# Reviewing an antibody interface on the Serratia YafQ toxin

A tryptophan on a helix rich in charged residues marks this site on a YafQ family toxin, part of a type II toxin-antitoxin system from Serratia. The binder is an antibody Fv. Every structure here is predicted, and every binding outcome is computed from those structures rather than measured.

Target: MDYTSRFDKDWARYDKTGRHDMSLIQTVSALLVARQMIPAEYLDHPLTGEWSDNREMHLGGDFLLVYKIYEEKDLIMLVALGTHAELFK

Starting design: VH: QVQLVQSGAEVKKPGASVKVSCKASGYTSMFDVYHWVRQAPGQGLEWMGRIKPVNPNPKYAPRLQDRVTMTRDTSTSTVYMELSSLRSEDTAVYYCARDTLYRNLYWGQGTTVTVSS VL: DVVMTQSPLSLPVTLGQPASISCKSSQSLLDDEGDEDLNWFQQRPGQSPRRLIYWASDRASGVPDRFSGSGSGTDFTLKISRVEAEDVGVYYCMQDVQSPYTFGQGTRLEIK

Backbone model:
């Protein structure tokens, strides 16, 4: 597993607001690393358009995790955090 | 709250290798980044590289990439830095630093490595 | 490599007076996300370094508000509004916009 510079900055920014449970991201990341099923409540699904090859999860309210799986590298990349408006979805 | 404890001081001859350990205690995260930074006597700070526990591909400063190896043992929350082909100019205090996604940066106490003939 | 140049290298200050340290980079530290990737560190005598500022102006946790950072592009400043005895040490700027990460040469702050 790895993460982008965008994800790193999104994390710090959203944690600073105090409005989001950042521990949920660690929980779902552990599930992804273990290749376990993502609970249905996270609404895990693929994205389209400019975000093709990316997936998103809902972490409560309008708070999204965007990630990508590189099957050929056996790598999960955490790409971004944000609202629908900020992520242009 | 979180401590980084480094291995003890080392005295080495030119051409030898040294391996410094850095053990994290307290709560750790899969997203932490461990940096190695050294400081020669009376000199400034030099970044050597970094390793992520969840990603086996460390990044090294180009000046050192042929001589430095960084590894981790996730079961003991320990990271390692090994520097080979030691020269007198490698005499320094070697620090590990743990950076978190919360922008908390924790430093080890430093490990003095002395290279003398 | 990005060269980081600090001035002054030695800074004697009277207790309770302000202090200011300049850092100039050989190229822009603005990243693709719009942040200035400039950090300030303090190293007290005989101690490990401590991060004071990240993203040019954001204070790290536990850092007193008498420390402030400013600047953009290639020109950055660390200010201490009122110097206290505990502020004695060496201050470093550091860029993490690109590898290898590089530090300035340091500014030694001393009390007159």
């Amino acid at each position: 597993m790895d993460y982008t510079s965008r994800f790193d900055k999104d994390w710090a920014r959203y944690d600073k607001t105090g409005r989001h449970d950042m521990s949920l991201i660690q929980t779902v990341s552990a599930l992804l690393v273990a290749r376990q099923m993502i609970p249905a409540e996270y609404l895990d699904h693929p994205l389209t358009g400019e975000w093709s090859d990316n997936r998103e999860m809902h972490l409560g309210g309008d708070f999204l995790l965007v990630y990508k799986i590189y099957e050929e590298k056996d790598l999960i990349m955490l790409v971004a955090l944000g609202t629908h408006a900020e992520l242009f979805k | 709250q979180v401590q980084l404890v480094q291995s003890g001081a080392e005295v080495k001859k030119p051409g030898a290798s040294v391996k410094v350990s850095c053990k994290a205690s307290g709560y750790t995260s899969m997203f932490d980044v461990y940096h190695w930074v050294r400081q020669a006597p009376g000199q400034g700070l030099e970044w050597m590289g970094r390793i992520k526990p969840v990603n086996p591909n460390p990044k090294y400063a180009p000046r050192l990439q042929d001589r430095v190896t960084m590894t981790r043992d996730t079961s003991t929350s320990t990271v390692y830095m090994e520097l080979s082909s030691l020269r007198s100019e490698d005499t320094a205090v070697y620090y590990c630093a743990r950076d978190t996604l919360y922008r908390n940066l924790y430093w080890g106490q430093g490990t003095t490595v002395t290279v003398s003939s | 490599d990005v060269v980081m140049t600090q001035s002054p290298l030695s800074l004697p200050v009277t207790l309770g007076q302000p202090a200011s340290i300049s850092c100039k980079s050989s190229q822009s530290l603005l990243d693709d996300e719009g942040d200035e990737d400039l950090n300030w560190f303090q190293q007290r005598p005989g101690q490990s370094p401590r991060r004071l500022i990240y993203w040019a102006s954001d204070r790290a946790s536990g850092v007193p508000d008498r420390f402030s950072g400013s600047g953009s592009g290639t020109d950055f400043t660390l200010k201490i509004s009122r110097v206290e005895a505990e502020d004695v040490g060496v201050y470093y700027c550091m860029q993490d916009v690109q590898s290898p990460y590089t530090f300035g040469q340091g500014t030694r702050l001393e009390i007159k």

H: and L: mark the binder's heavy and light chains, each numbered sequentially; target residues have no prefix. Initially, H:F31 and H:L101 lie against Y3 and W11, while acidic light-chain residues face K9, R13 and K16. Each candidate is built on and compared with the incumbent, the best design so far.

## The heavy-chain loops around W11

Candidate 1 combines H:V33T, H:T100N, H:L101Q and H:N104D. H:L101 rests on Y3, D8 and W11, H:V33 grazes Y3, and the others make no lasting contact. Predicted binding is essentially unchanged, so the starting design stays. H:Q101 keeps only W11, but a hydrogen bond from H:T33 to Y3 may compensate.

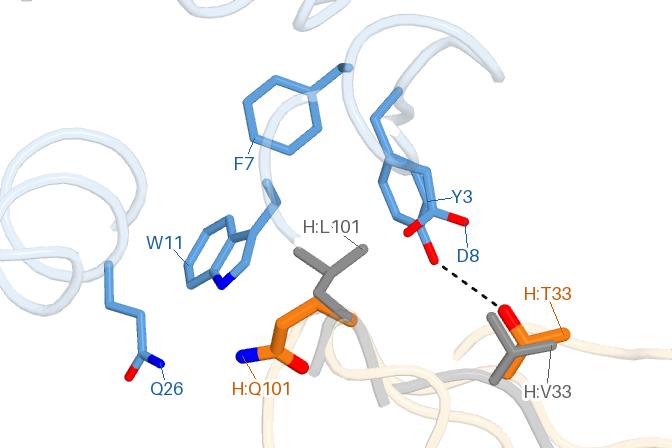
H:L101Q and H:V33T near Y3, D8 and W11, with old side chains gray, new ones orange and target residues blue. Here and below, any dashes link polar atoms that lie close in one sampled model; the text counts only contacts that most of the models share.

Candidate 2 makes one edit, H:T100Y, at a threonine with no stable hold on the target. Predicted affinity rises, and this becomes the incumbent. The tyrosine only brushes W11, but H:F31 gains F7 and I25 as H:L101 releases Y3 and D8. The benefit may come from resettling neighbouring residues.

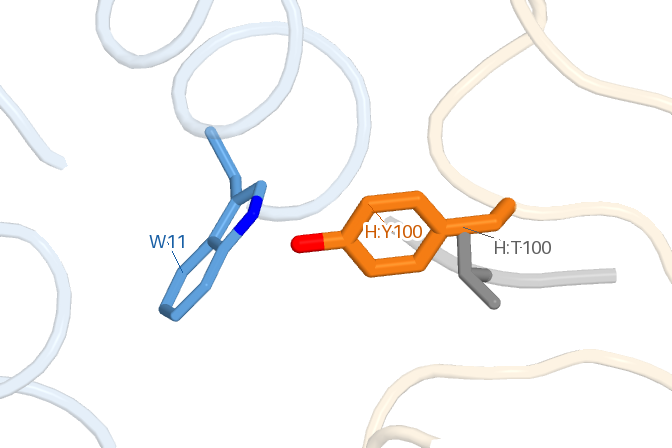
H:T100Y beside W11.

Candidate 3 brings H:S29H, H:Y100F and H:R103I. The serine skims Q26, the tyrosine skims W11, and the arginine leans on K16. Computed binding goes down. Although H:H29 hydrogen-bonds to Q26 and H:I103 meets W11, A12 and D15, H:F100 has no persistent partner. Losing the hydroxyl or the positive charge may outweigh those gains.

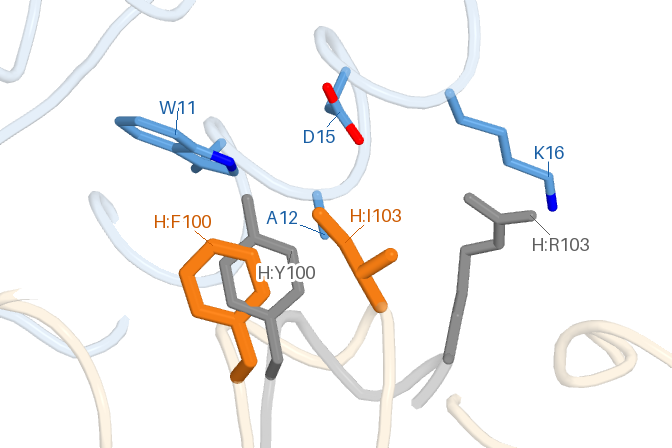
H:R103I and H:Y100F with W11, A12, D15 and K16.

## The N-terminal segment and adjoining helix

Candidate 4 carries H:N55F, H:Y102L and L:D35P. H:N55 hydrogen-bonds to the M1 backbone, H:Y102 hydrogen-bonds to D8 and touches K9 and A12, and L:D35 pairs with K9 and R13. Predicted binding is greatly reduced. No reliable pose emerges, so the loss of these polar groups is only a plausible cause.

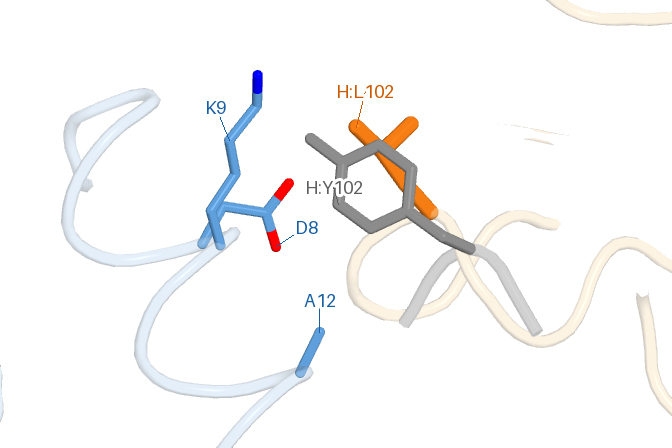
H:Y102L laid onto the earlier design's pose, beside D8, K9 and A12.

In candidate 5, the edits are H:F31W, L:E33L and L:D35W. H:F31 nestles among Y3, F7, W11, I25, Q26 and L78, while the acids together cover S5, R6, K9 and R13. Predicted affinity falls steeply, and the binder's placement is uncertain. Tryptophan may crowd the phenylalanine's pocket, or the basic patch may need its acidic partners.

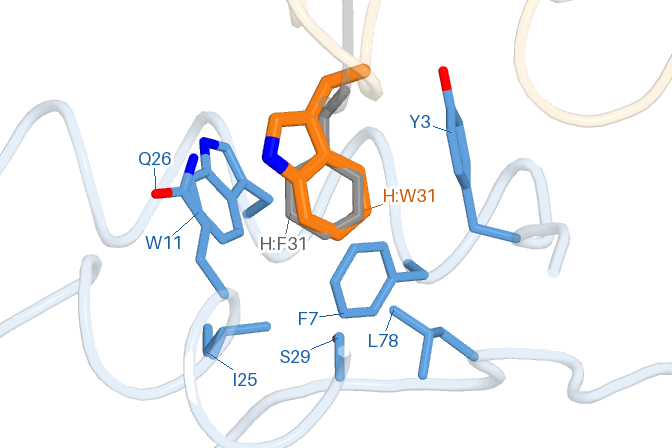
H:F31W among Y3, F7, W11, I25 and L78.

Candidate 6 applies H:N104Y to an asparagine without a regular target partner. Computed binding holds about level, and the edit is not adopted. The tyrosine finds no partner either.

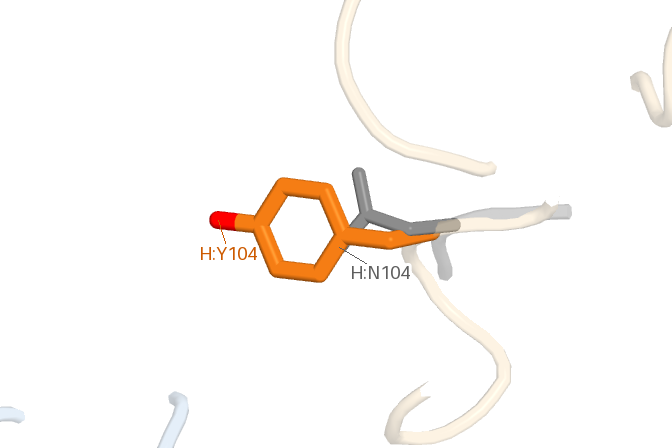
H:N104Y, with no target residue close enough to draw.

Candidate 7 joins H:N55S and L:E33F to the reversion H:Y100T. H:N55 contacts M1 and D2, L:E33 hydrogen-bonds to S5 beside R6 and K9, and H:Y100 brushes W11. It underperforms badly in silico. L:F33 keeps the same neighbours without the hydrogen bond, H:S55 scarcely reaches M1 and D2, and H:T100 is disengaged. Weaker polar contacts probably compound the reversal of candidate 2's gain.

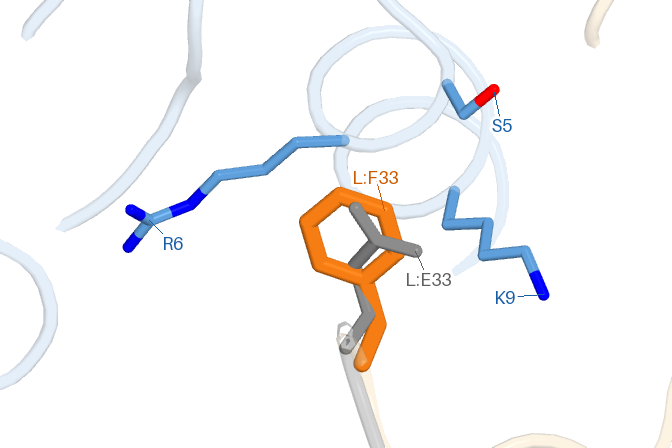
L:E33F against S5, R6 and K9.

## The basic stripe of K9, R13 and K16

Candidate 8 is L:W55D alone, replacing a ring that lies against K9 and R13. Computed binding goes down sharply, leaving no dependable pose. Lysine and arginine have long hydrocarbon stems, and this position seems to need a broad surface against them more than an opposite charge.

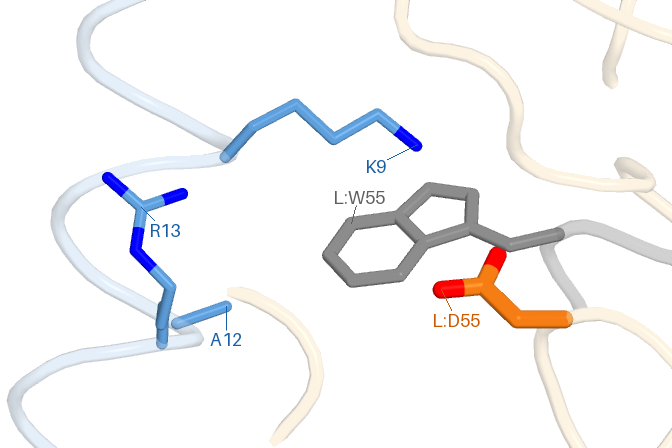
L:W55D near K9, A12 and R13.

Candidate 9 groups H:V33A, H:N104Y, L:D32E and L:D58E. Apart from H:V33 grazing Y3, none of the old residues consistently meets the target. Predicted binding is improved, and all four edits carry forward. L:E58 forms a salt bridge with K16, while the others add no contacts. Glutamate's longer reach is a likely contributor, though it is not tested alone.

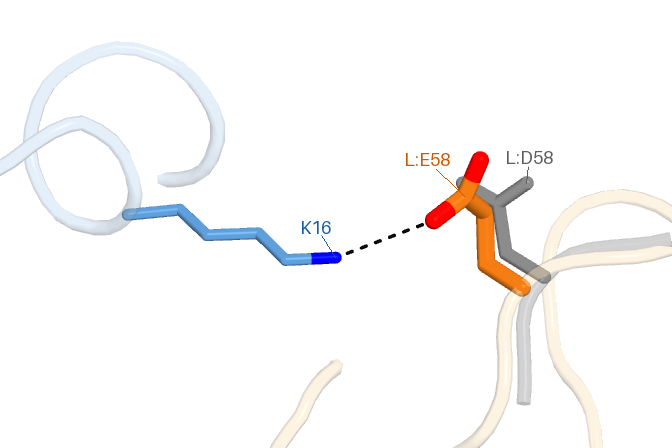
L:D58E beside K16.

## The Y3 pocket and the interface rim

Candidate 10 introduces H:F31R, H:D32T, H:V54A and H:R103E. H:F31 fills its pocket and, like H:D32, makes a backbone hydrogen bond to Y3. H:V54 touches Y3, and H:R103 pairs with D15. Predicted affinity falls far below the incumbent's. Without a trustworthy pose, a charge in the hydrophobic pocket and repulsion from D15 remain conjectures.

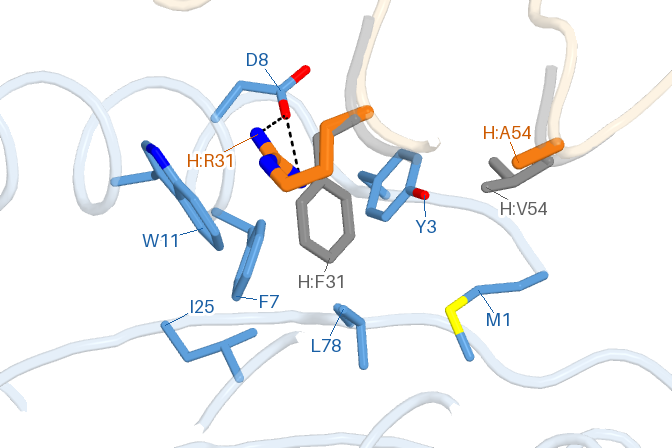
H:F31R and H:V54A with M1, Y3, F7, W11, I25 and L78.

Candidate 11 uses L:E36Q to neutralize a glutamate that does not engage the target. Predicted binding is about unchanged, and the incumbent stands. The glutamine is also unengaged, suggesting this charge matters little. Elsewhere, H:R103 adds a hydrogen bond to the A12 backbone.

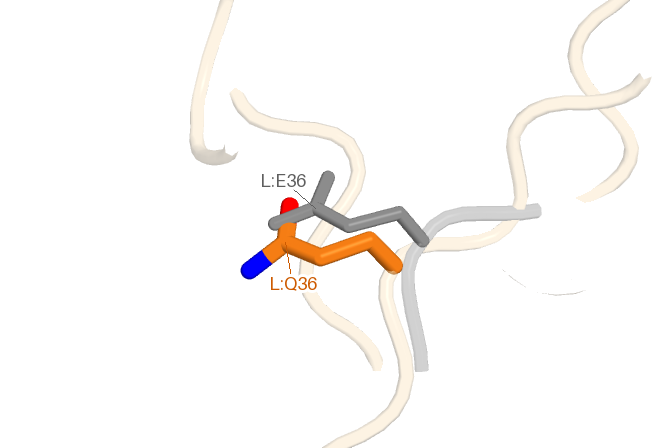
L:E36Q, with no target residue within drawing range.

Candidate 12 makes H:P53M, H:D99L and L:S99I, all at positions lacking sustained target contact. It outperforms the incumbent in silico and replaces it. The new side chains also stay off the target. H:V54 and H:N55 gain contacts with D2, while H:F31 trades F7 and W11 for S29. The loops may be reshaped, but the contacts do not clearly explain the gain.

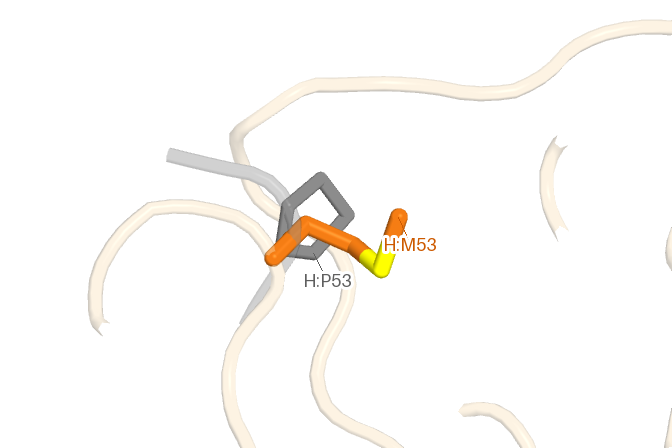
H:P53M, with no target residue near enough to show.

## The helix from D8 to K16

Candidate 13 comprises H:A33Y, H:N55H, H:Y102R and H:R103N. Beforehand, H:A33 grazes Y3, H:N55 hydrogen-bonds to D2, H:Y102 covers D8 and K9, and H:R103 spans W11, A12 and K16 while pairing with D15. Computed binding drops heavily. H:Y33 bonds to D2 and H:R102 pairs with D8, but H:H55 moves to L75 and H:N103 holds D15 by only a hydrogen bond. H:K52 also loses its salt bridge to D2, so disrupted charge pairing may be responsible.

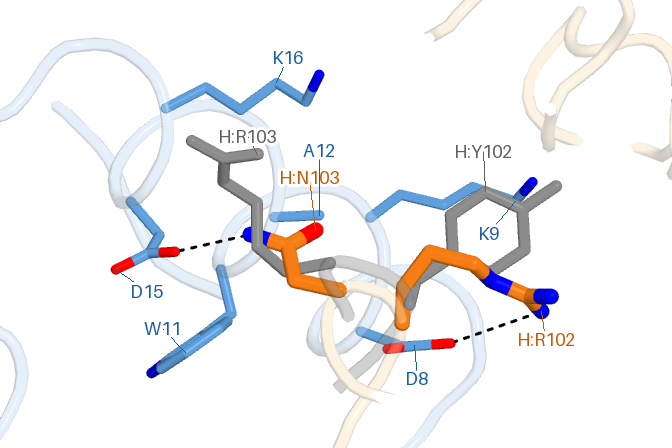
H:R103N and H:Y102R along D8, K9, W11, A12, D15 and K16.

Candidate 14 consists of L:D35E, L:D37R and L:W55Y. L:D35 pairs with R13, L:D37 with K9, and L:W55 rests on both. Predicted binding is much reduced. In a shifted pose, L:E35 and L:Y55 meet S5 and K9, L:R37 has no partner, and H:F31 loses its backbone bond to Y3. Positive charge near K9 and a smaller ring could each unseat the binder.

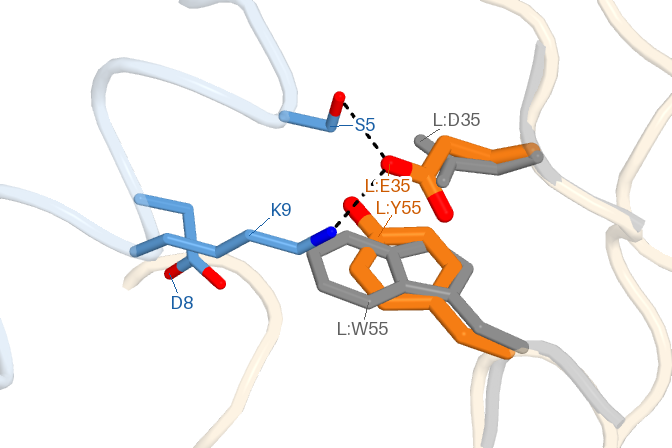
L:W55Y and L:D35E near S5, D8 and K9, with the old binder laid onto the new pose.

Candidate 15 rewrites consecutive residues with H:L101D, H:Y102F and H:R103K. The leucine contacts Y3, F7, D8 and W11, the tyrosine D8 and K9, and the arginine W11, A12, D15 and K16. Predicted affinity falls. H:F102 takes over the leucine's contacts, and H:K103 keeps only the D15 salt bridge. H:D101 hydrogen-bonds to W11 but sits close to D15, so repulsion and thinner packing are likely costs.

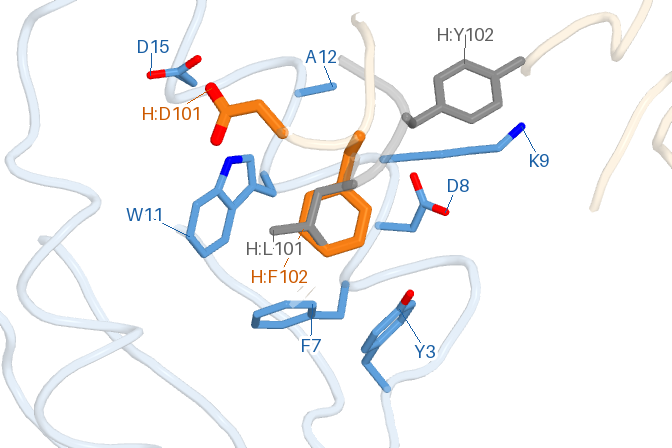
H:Y102F and H:L101D with Y3, F7, D8, W11 and D15.

Candidate 16 tries H:L101I, H:Y104I and L:R59Y. H:L101 has the contacts just described, H:Y104 now hydrogen-bonds to D15, and the L:R59 backbone bonds to K16. This combination underperforms in silico. H:I101 retains only W11, and the other two disengage. Because candidate 1 tolerates a similar retreat at H:101, the lost hydrogen bonds may share the blame.

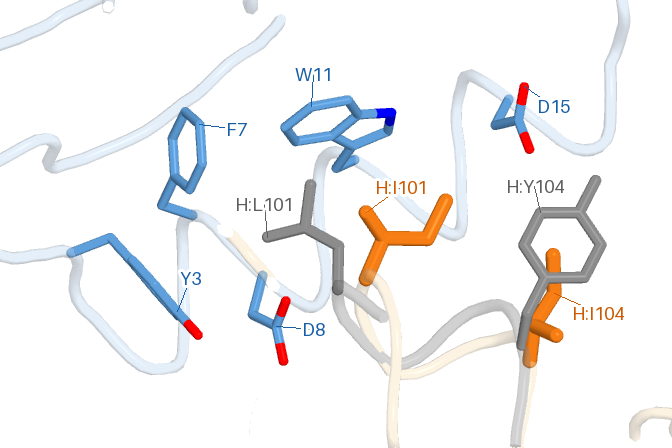
H:L101I and H:Y104I with Y3, F7, D8, W11 and D15.

## The whole interface

Candidate 12 is the overall best, carrying H:V33A, H:P53M, H:D99L, H:T100Y, H:N104Y, L:D32E, L:D58E and L:S99I. Its predicted binding is greatly improved over the start, with moderate confidence in the modelled interface.

Final design: VH: QVQLVQSGAEVKKPGASVKVSCKASGYTSMFDAYHWVRQAPGQGLEWMGRIKMVNPNPKYAPRLQDRVTMTRDTSTSTVYMELSSLRSEDTAVYYCARLYLYRYLYWGQGTTVTVSS VL: DVVMTQSPLSLPVTLGQPASISCKSSQSLLDEEGDEDLNWFQQRPGQSPRRLIYWASERASGVPDRFSGSGSGTDFTLKISRVEAEDVGVYYCMQDVQIPYTFGQGTRLEIK

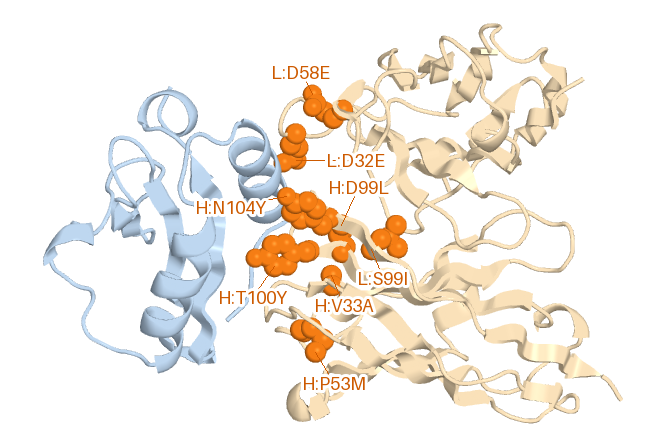
The final complex, with the target pale blue, the binder pale orange and side chains that differ from the start as orange spheres.

The predictions favor a hydrophobic centre with matched charges around it. Near Y3 and W11, that means phenylalanine at H:31, tyrosine at H:100 and probably leucine at H:101, with H:Y102 against D8 and K9. The target's acids suit H:K52 and H:N55 at D2, and H:R103 and H:Y104 at D15. The basic stripe favors tryptophan at L:55, surrounded by acids at L:31, L:33, L:35 and L:37, with glutamate at L:58 reaching K16.

Single edits support only H:Y100 and L:W55; the other preferences rest on contacts and grouped edits. The predictions argue against trading L:W55 for aspartate and, more tentatively, against enlarging or charging H:F31, placing acids near D15, or giving the contacting light-chain acids hydrophobic or basic replacements.